Our starting design is a 64-residue minibinder of three helices, set against an organic hydroperoxide resistance transcriptional regulator from Stappiaceae. All structures and binding outcomes here come from computer prediction, not measurement.

Target: MQAMQASQVVKAIRKIVRAIDLRSREVSRLTGLTIPQIVVLQGIRDLGEVTTKALSDNADLSSATVVTILDKLEEKGLVERYRSVSDRRIVHAKLTKSGKEVASNLPGLLHEEFVRKFDDLNAEDRTHLVSSIEQIAEMMNAHKLDAAPILMTGKLSG

Starting design: SEARARRVLDRKQDDAMRGELTPGSIAEVLSALAELARSGKATRALRYLFFILYFYVDYRRAQQ

This is the structural model for those sequences.
């Protein structure tokens, strides 16, 4: 009974990772872009004139991550960067003509659907989910130095 | 605090993008996500989680 419940937790975690991997592969096949790249494109489309800080705050991505993504999008010809007239230390990003076309045809994103469903839960259910995550984190902290990864499943690595 | 949790999550996003997540990263991420959720920022916490996972799976795919 107890071993079965632990196995069910591991299986649930594996299902989450697999769903994300499958959606990422599908989006890559359809668009040639990663999902974080799509989120940054959406941010520039929606915000217009934008700095890395504005994108970071809007998308919940670190500034370093946003810069790396902008490098890739510029390499693909979808984004241009330019310096602010009022402060040349500030770099703005905008969509190219190709970037605007890509941004108008983007697929729906898995995490946006999940966030909407989470926000629709009542307060009790949201609190229960948060408490469950806190308990899992605490269990993992107790074994932090010596723990095998809980998320490593079924594959030997050498 | 919310600011501390964000700094942890920002770093773990960067680590994920570089393929540098460790087993200890799981506990740090979950603890920071829970802290954001307690601060009334559960939606933000979920976005951070998804981005860490996206970078993780994208890195693994690039290694194949």
């Amino acid at each position: 009974m107890q071993a079965m419940q632990a196995s069910q937790v591991v299986k649930a975690i594996r299902k989450i990772v697999r769903a994300i991997d499958l959606r990422s592969r599908e989006v890559s096949r359809l668009t040639g872009l990663t999902i974080p790249q799509i989120v940054v494109l959406q941010g520039i489309r929606d915000l217009g004139e934008v700095t890395t800080k504005a994108l970071s705050d809007n998308a919940d991505l670190s500034s370093a991550t946003v810069v790396t993504i902008l490098d890739k999008l510029e390499e693909k010809g979808l984004v241009e960067r330019y310096r602010s007239v009022s402060d040349r230390r500030i770099v703005h990003a905008k969509l190219t003509k190709s970037g605007k076309e890509v941004a108008s045809n983007l697929p729906g994103l898995l995490h946006e659907e999940f966030v909407r469903k989470f926000d629709d839960l009542n307060a009790e259910d949201r609190t229960h989910l948060v408490s469950s995550i806190e308990q899992i984190a605490e269990m993992m902290n107790a074994h932090k130095l010596d723990a095998a990864p809980i998320l490593m499943t079924g594959k030997l690595s050498g | 605090s919310e600011a501390r949790a964000r700094r942890v999550l920002d770093r773990k996003q960067d680590d994920a993008m570089r393929g540098e997540l460790t087993p200890g990263s799981i506990a740090e991420v979950l603890s920071a996500l829970a802290e954001l959720a307690r601060s009334g920022k559960a939606t933000r916490a979920l976005r951070y989680l998804f981005f860490i996972l996206y970078f993780y799976v994208d890195y693994r795919r690039a290694q194949q």

The binder's third helix supplies most of the interface, laying aromatic side chains against target Ile20, Pro36, Leu61 and His111. The first helix meets target Ser62 and Thr65, and the second runs along the target from Val130 to Asn141. Each trial mutates the baseline, the best binder design so far, and is compared with it.

Trial 1 is D10E+L53Y+Y56F. Binder Asp10 rests against target Ser62, Leu53 against target Ile20, and Tyr56 has no consistent partner. Is this variant worth pursuing for binding?

Result: No, it is predicted to bind far worse. No reliable bound arrangement emerges, so contacts cannot tell us which mutation is responsible.

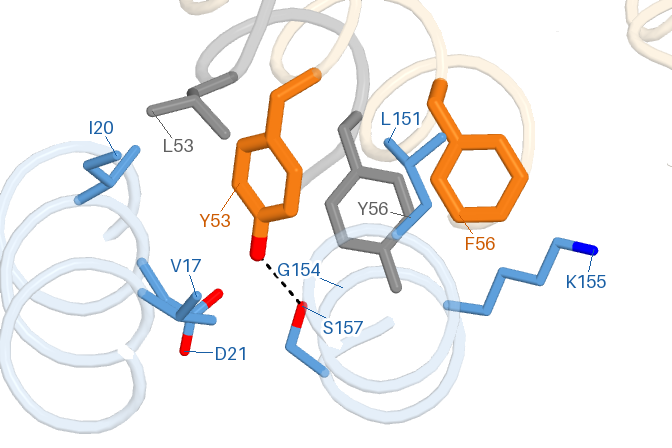
L53Y and Y56F, with old side chains in gray, new ones in orange, and target residues including Val17, Ile20 and Leu151 in blue. In every panel, a dashed line is a polar contact in that particular model; the text counts only contacts that most of the models share.

Trial 2 is L53Y+D58S. Binder Leu53 touches target Ile20, while Asp58 hydrogen-bonds to target Ser24 and touches Thr34. Up, down or flat: where does predicted binding go?

Result: Far down. Tyr53 meets target Val17, Ser58 holds nothing steadily, and the binder shifts, losing second-helix contacts. Serine may be too short to replace aspartate, though the tyrosine could also contribute.

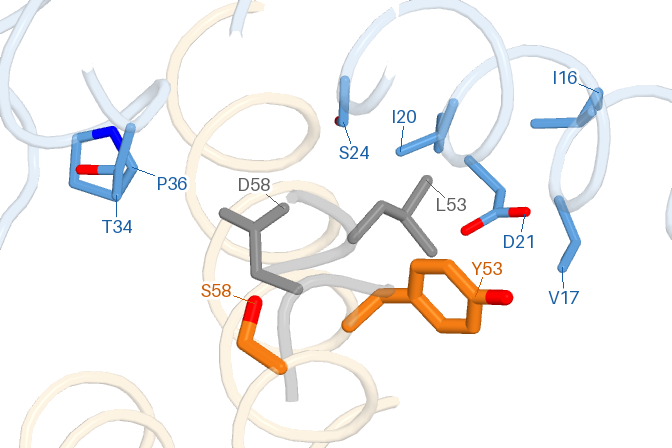
D58S and L53Y with target Val17, Ile20, Ser24 and Thr34.

Trial 3 is A27Q+R44H+R47Y. Binder Ala27 touches target Asn141, and both arginines form salt bridges with target Asp60. Does this leave binding intact?

Result: Yes, predicted binding is essentially untouched, and the baseline stays. Gln27 hydrogen-bonds to the backbone of target Met140, His44 to target Asp60, and Tyr47 lies against target Asp60, His111 and Val115. The salt bridges appear replaceable, perhaps because these contacts compensate.

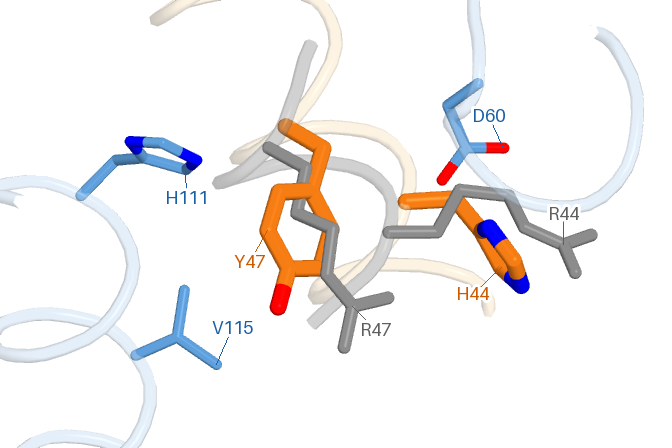
R47Y and R44H with target Asp60, His111 and Val115.

Trial 4 is L30K+L46M. Binder Leu30 sits against target Ile133, Ile136 and Ala137, and Leu46 against target Phe114, Val115 and Phe118. Does the variant retain, exceed or fall short of the baseline's predicted binding?

Result: It falls far short, with no dependable placement on the target. Burying a charged lysine among hydrophobic residues is a plausible cause, but methionine's share is unknown.

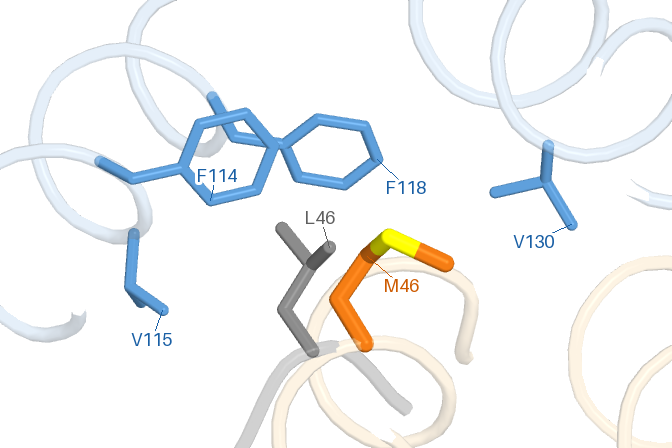
L46M with target Phe114, Val115, Phe118 and Val130.

Trial 5 is L33F. Binder Leu33, on the second helix, makes no lasting target contact. Would you expect tighter or looser binding than the baseline's?

Result: Tighter, by prediction, and L33F is carried forward. Phe33 reaches target Ile133, probably because the larger ring spans a gap that leucine cannot. Elsewhere, binder Pro23 gains contact with target Ala147, Ala148 and Leu151.

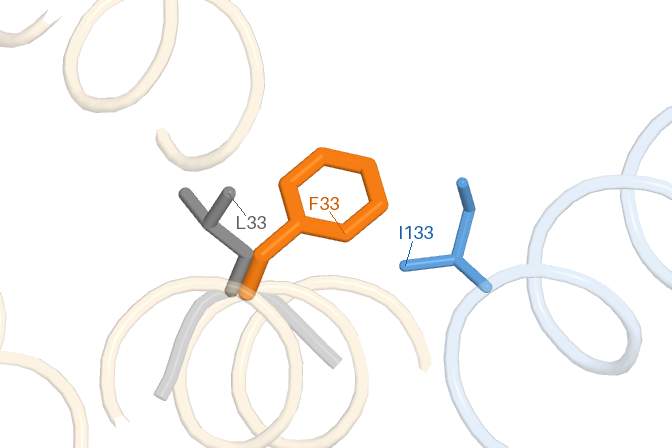
L33F with target Ile133.

Trial 6 is D10T+L46I. In this baseline, binder Asp10 has no regular partner, and Leu46 touches target Phe114, Val115 and Phe118. Good or bad for binding?

Result: Good, the prediction says, and both mutations join the baseline. Thr10 meets target Ser62 and Ile46 keeps leucine's partners, although binder Pro23 loses its recent contacts. Either branched side chain may fit more snugly; the trial does not separate them.

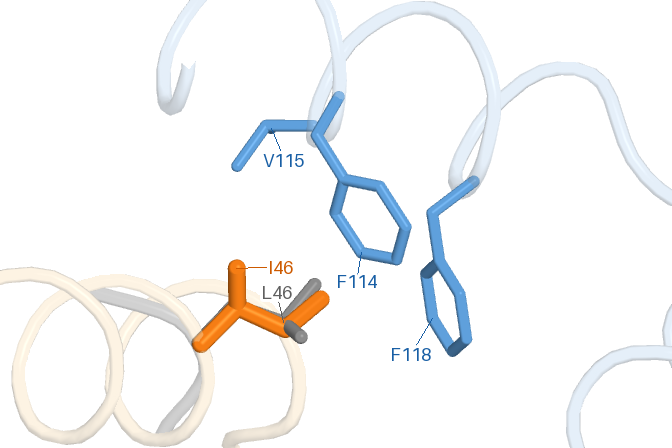
L46I with target Phe114, Val115 and Phe118.

Trial 7 is F55M+D58P. Binder Phe55 nestles among target Pro36, Leu61, Thr65 and Ile69, and Asp58 hydrogen-bonds to target Ser24. Is predicted binding up, down or flat?

Result: Sharply down. Met55 keeps only target Pro36, and Pro58 has no stable contact. Lost ring packing, the lost hydrogen bond and proline's tendency to disrupt helices could all contribute.

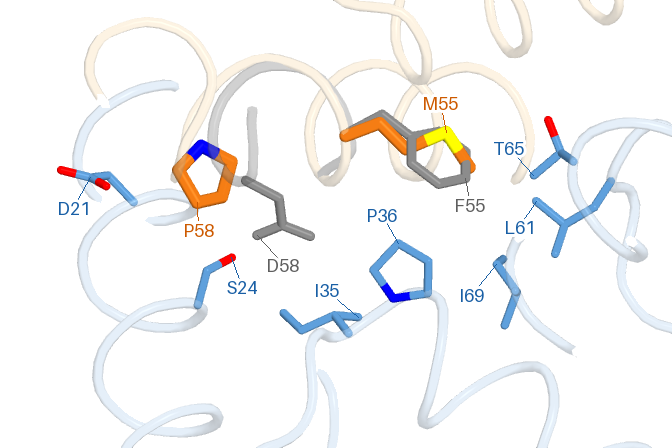
F55M and D58P with target Ser24, Pro36, Leu61, Thr65 and Ile69.

Trial 8 is Q64E. Gln64, at the binder's tip, only grazes target Arg25. Does the mutation leave binding intact?

Result: Yes, computed binding is about the same, so it is not adopted. Glu64 forms a salt bridge with target Arg25, but a charge pair at a flexible chain end probably earns little.

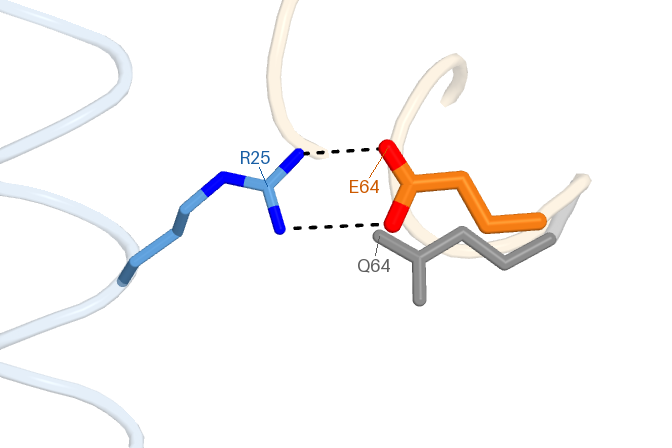
Q64E with target Arg25.

Trial 9 is L53F+Y56F+Q64E. Binder Leu53 touches target Ile20, Tyr56 lacks a steady partner, and Gln64 brushes target Arg25. Does predicted binding match, exceed or fall short of the baseline's?

Result: It exceeds it, and all three mutations are kept. Phe53 contacts target Val17 and Ile20, Phe56 contacts target Val17 and Leu151, and Glu64 pairs with target Arg25. Binder Pro23 also regains its contacts. Since Q64E alone changes little, the gain probably involves the phenylalanines covering this hydrophobic patch. Y56F also appears in trial 1, so it is no guarantee of improvement.

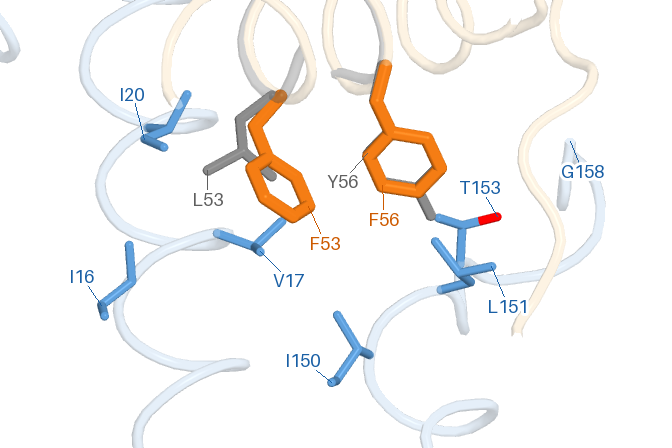
L53F and Y56F with target Val17, Ile20 and Leu151.

Trial 10 is R61Q. Binder Arg61 hydrogen-bonds to target Ser24 and leans on Arg25. Can you tell me whether the variant binds more tightly or more loosely?

Result: Neither; it is predicted to bind about as well, and Arg61 stays. Gln61 still touches target Arg25 and hydrogen-bonds to target Asp21, apparently an even exchange.

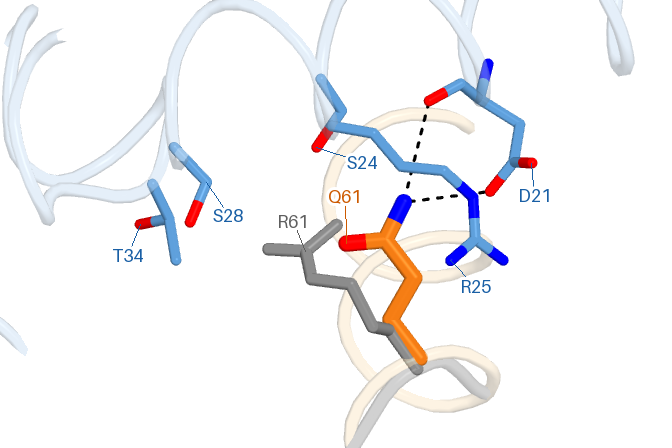
R61Q with target Asp21, Ser24 and Arg25.

Trial 11 is R44W+F56G+R61G. Binder Arg44 pairs with target Asp60, Phe56 covers target Val17 and Leu151, and Arg61 engages target Ser24 and Arg25. Good or bad for binding?

Result: Very bad, in a prediction that yields no trustworthy complex. The glycines remove contacting side chains and may loosen the helix, while tryptophan's effect cannot be separated out.

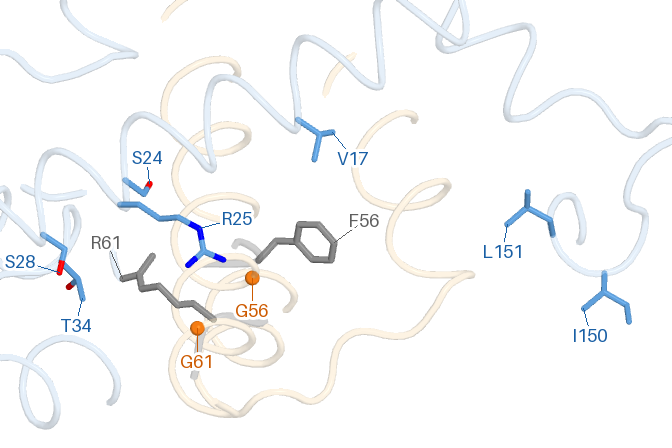
F56G and R61G with target Val17, Ser24, Arg25 and Leu151.

Trial 12 is A37G+Y48M+Y54F. Binder Ala37 touches target Val130, and Tyr48 touches target Asp60. Binder Tyr54 sits among target Ile20, Ile35, Pro36 and His111, hydrogen-bonding to that histidine's side chain and backbone. Is this variant worth pursuing?

Result: No, modelled binding is far worse. Gly37 scarcely reaches target Val130, while Met48 still meets target Asp60. Phe54 keeps the ring contacts but loses the hydrogen bonds, making the missing hydroxyl a likely contributor.

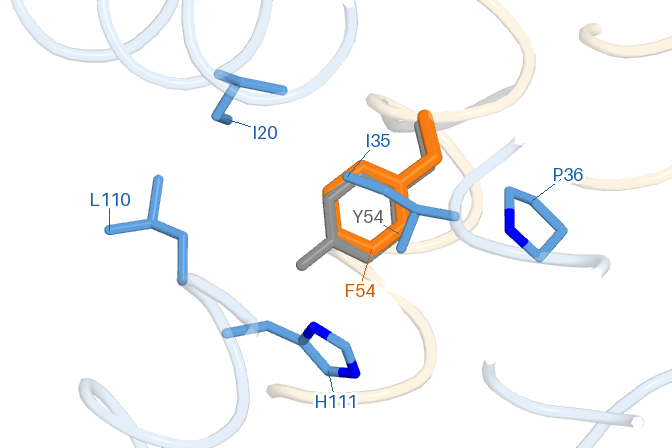
Y54F with target Ile20, Ile35, Pro36 and His111.

Trial 13 is P23W+Y48N+R60Y. Binder Pro23 touches target Ala147, Ala148 and Leu151, Tyr48 touches target Asp60, and Arg60 touches target Thr153. Up, down or flat for predicted binding?

Result: Down. Trp23 reaches widely, including to target Val10, Arg14 and Met140; Asn48 hydrogen-bonds to target Asp60; and Tyr60 meets target Gly154 and Leu156. However, binder Ile26 and Leu30 lose contacts, so the bulky tryptophan may gain its partners at its neighbours' expense.

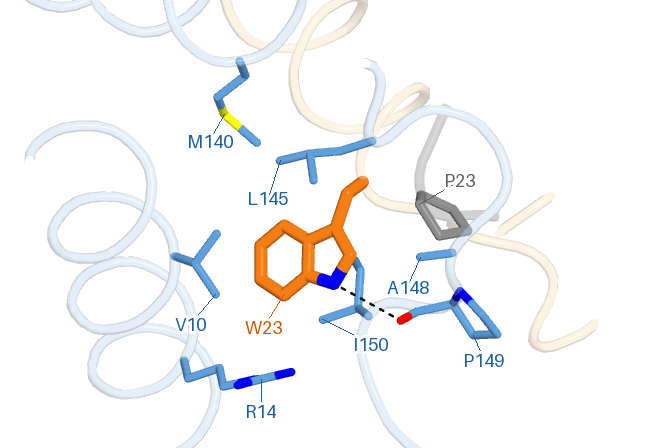
P23W with target Val10, Arg14, Met140 and Ala148.

Trial 14 is R47I. In this baseline, binder Arg47 only skims target Asn58, Ala59, Asp60 and His111. Does binding remain intact?

Result: Yes, it is predicted to be essentially unchanged, and the baseline stands. Ile47 settles against target His111, and the arginine's charge seems dispensable here.

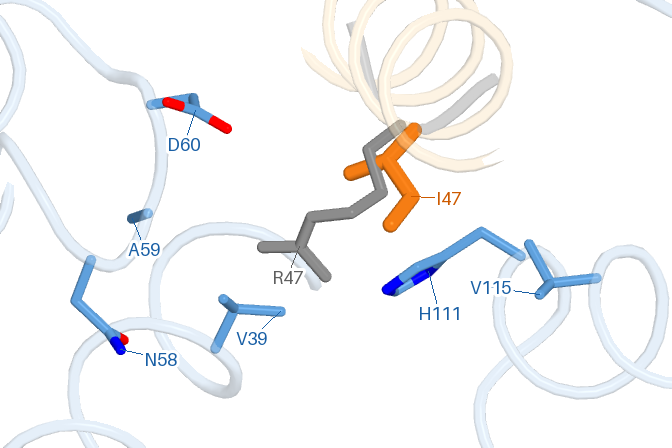
R47I with target Asn58, Ala59, Asp60 and His111.

Trial 15 is A42R+Y48E+F55W. Binder Ala42 touches target Phe118, Tyr48 touches target Asp60, and Phe55 touches target Pro36, Leu61, Thr65 and Ile69. Does the variant retain, exceed or fall short of the baseline's computed binding?

Result: It falls far short. Arg42 pairs with target Asp119 but approaches positive Arg126, and Glu48 puts a negative charge beside target Asp60. Trp55 loses target Leu61, and binder Asp14 loses its hydrogen bonds. Charge repulsion and an oversized ring are both plausible causes.

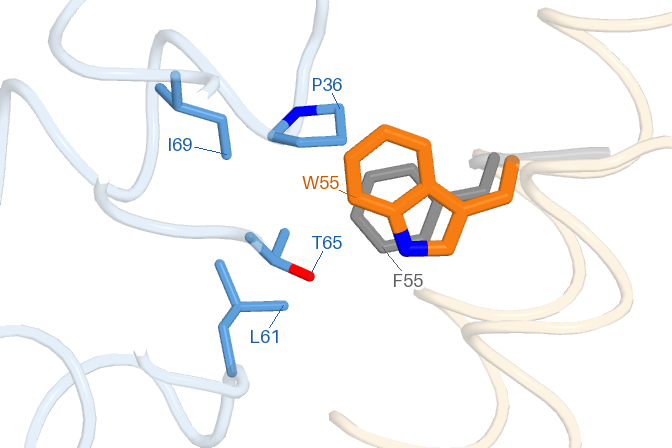
F55W with target Pro36, Leu61, Thr65 and Ile69.

Trial 16 is F33W+F56V+Q63K. Binder Phe33 touches target Ile133, Phe56 touches target Val17 and Leu151, and Gln63 has no persistent contact. Would you expect tighter or looser binding?

Result: Much looser, according to the prediction. Trp33 adds target Val130, but neither Val56 nor Lys63 holds the target, and binder Pro23 loses its contacts. Valine may be too short for the patch, though tryptophan could also disturb the fit.

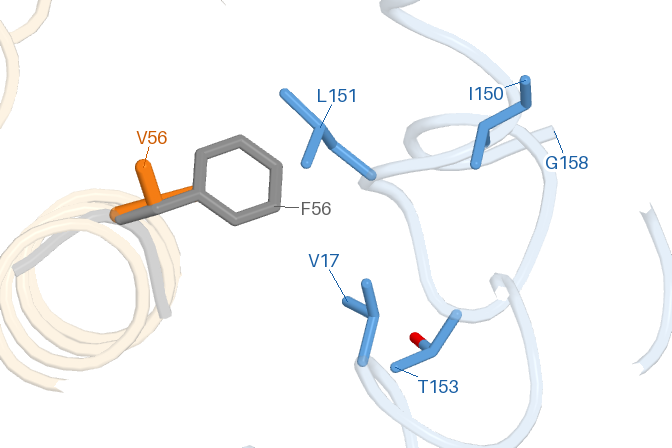
F56V with target Val17, Ile150 and Leu151.

Trial 17 is A34N+I46V+Y54F. Binder Ala34 touches target Glu134, Ile46 touches target Phe114, Val115 and Phe118, and Tyr54 hydrogen-bonds to target His111. Good or bad for predicted binding?

Result: Very bad. Asn34 keeps its partner, Val46 retains only target Phe114, and Phe54 again lacks the hydrogen bonds. Both Y54F variants fare very poorly, which points toward the hydroxyl, although neither isolates it.

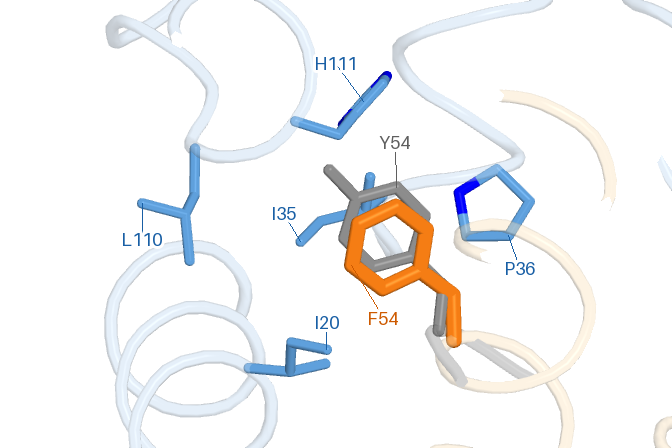
Y54F with target Ile20, Pro36, Leu110 and His111.

Trial 18 is R47K. Binder Arg47 makes only glancing contact with target Asn58, Ala59, Asp60 and His111. Is this variant worth pursuing?

Result: Not for binding, which is predicted to stay about level. Lys47 hydrogen-bonds to the backbone of target Asn58 and touches Ala59. With the tyrosine and isoleucine variants, this suggests a tolerant position.

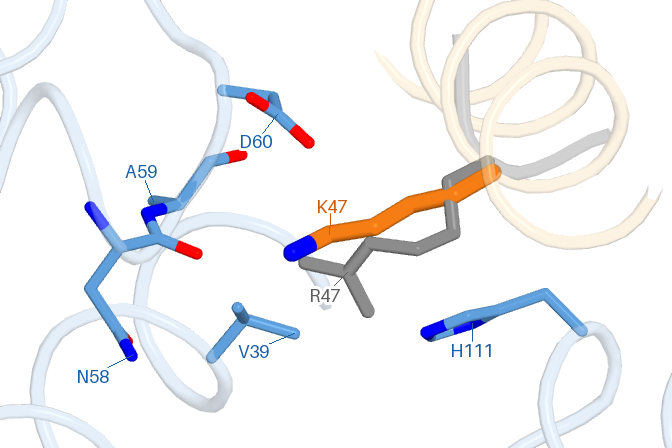
R47K with target Asn58, Ala59, Asp60 and His111.

The best design overall comes from trial 9. It carries D10T+L33F+L46I+L53F+Y56F+Q64E and is predicted to bind far better than the start, with a confidently modelled interface.

Final design: SEARARRVLTRKQDDAMRGELTPGSIAEVLSAFAELARSGKATRAIRYLFFIFYFFVDYRRAQE

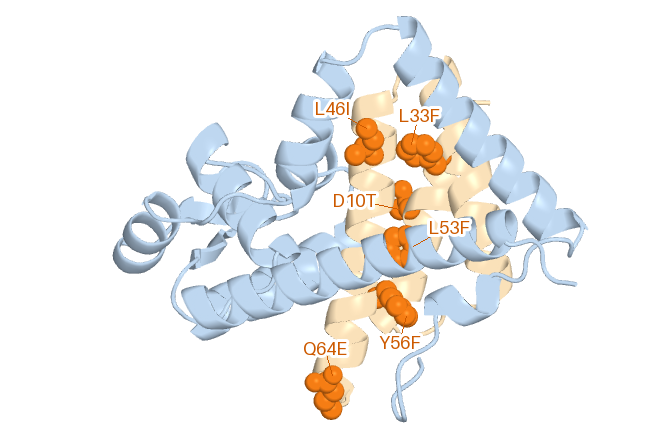
The final complex, with the target in pale blue, the binder in pale orange, and side chains that differ from the start as orange spheres.

What, then, does this target want from a binder? The predictions favor a broad, closely fitted hydrophobic face. On the binder's third helix, Ile46 and Phe50 cover the region around target Phe114, Phe51 and Phe55 meet target Pro36 and Leu61, and Phe53 and Phe56 span target Val17, Ile20 and Leu151. On the second helix, Leu30 and Phe33 meet target Ile133, while Pro23 and Ile26 fit against target Ala147 and Leu151.

The predictions also favor keeping particular polar partners: binder Tyr54 with its hydroxyl at target His111, Asp58 at target Ser24, and Thr10 and Asp14 near target Ser62, although this evidence comes from combined mutations. Binder positions 47, 61 and 64 accept the single substitutions tried, but new polar contacts there bring no clear predicted gain alone.

The changes to avoid, judging from the poorly predicted combinations, are charge at hydrophobic binder position 30, like charges beside target Asp60 or Arg126, glycine or proline in the third helix, and smaller side chains at binder positions 46 and 56. Bulk alone is no remedy: every variant with an added tryptophan, or with tyrosine at binder position 53, is predicted to bind worse, while the favored design covers those hydrophobic surfaces largely with phenylalanine.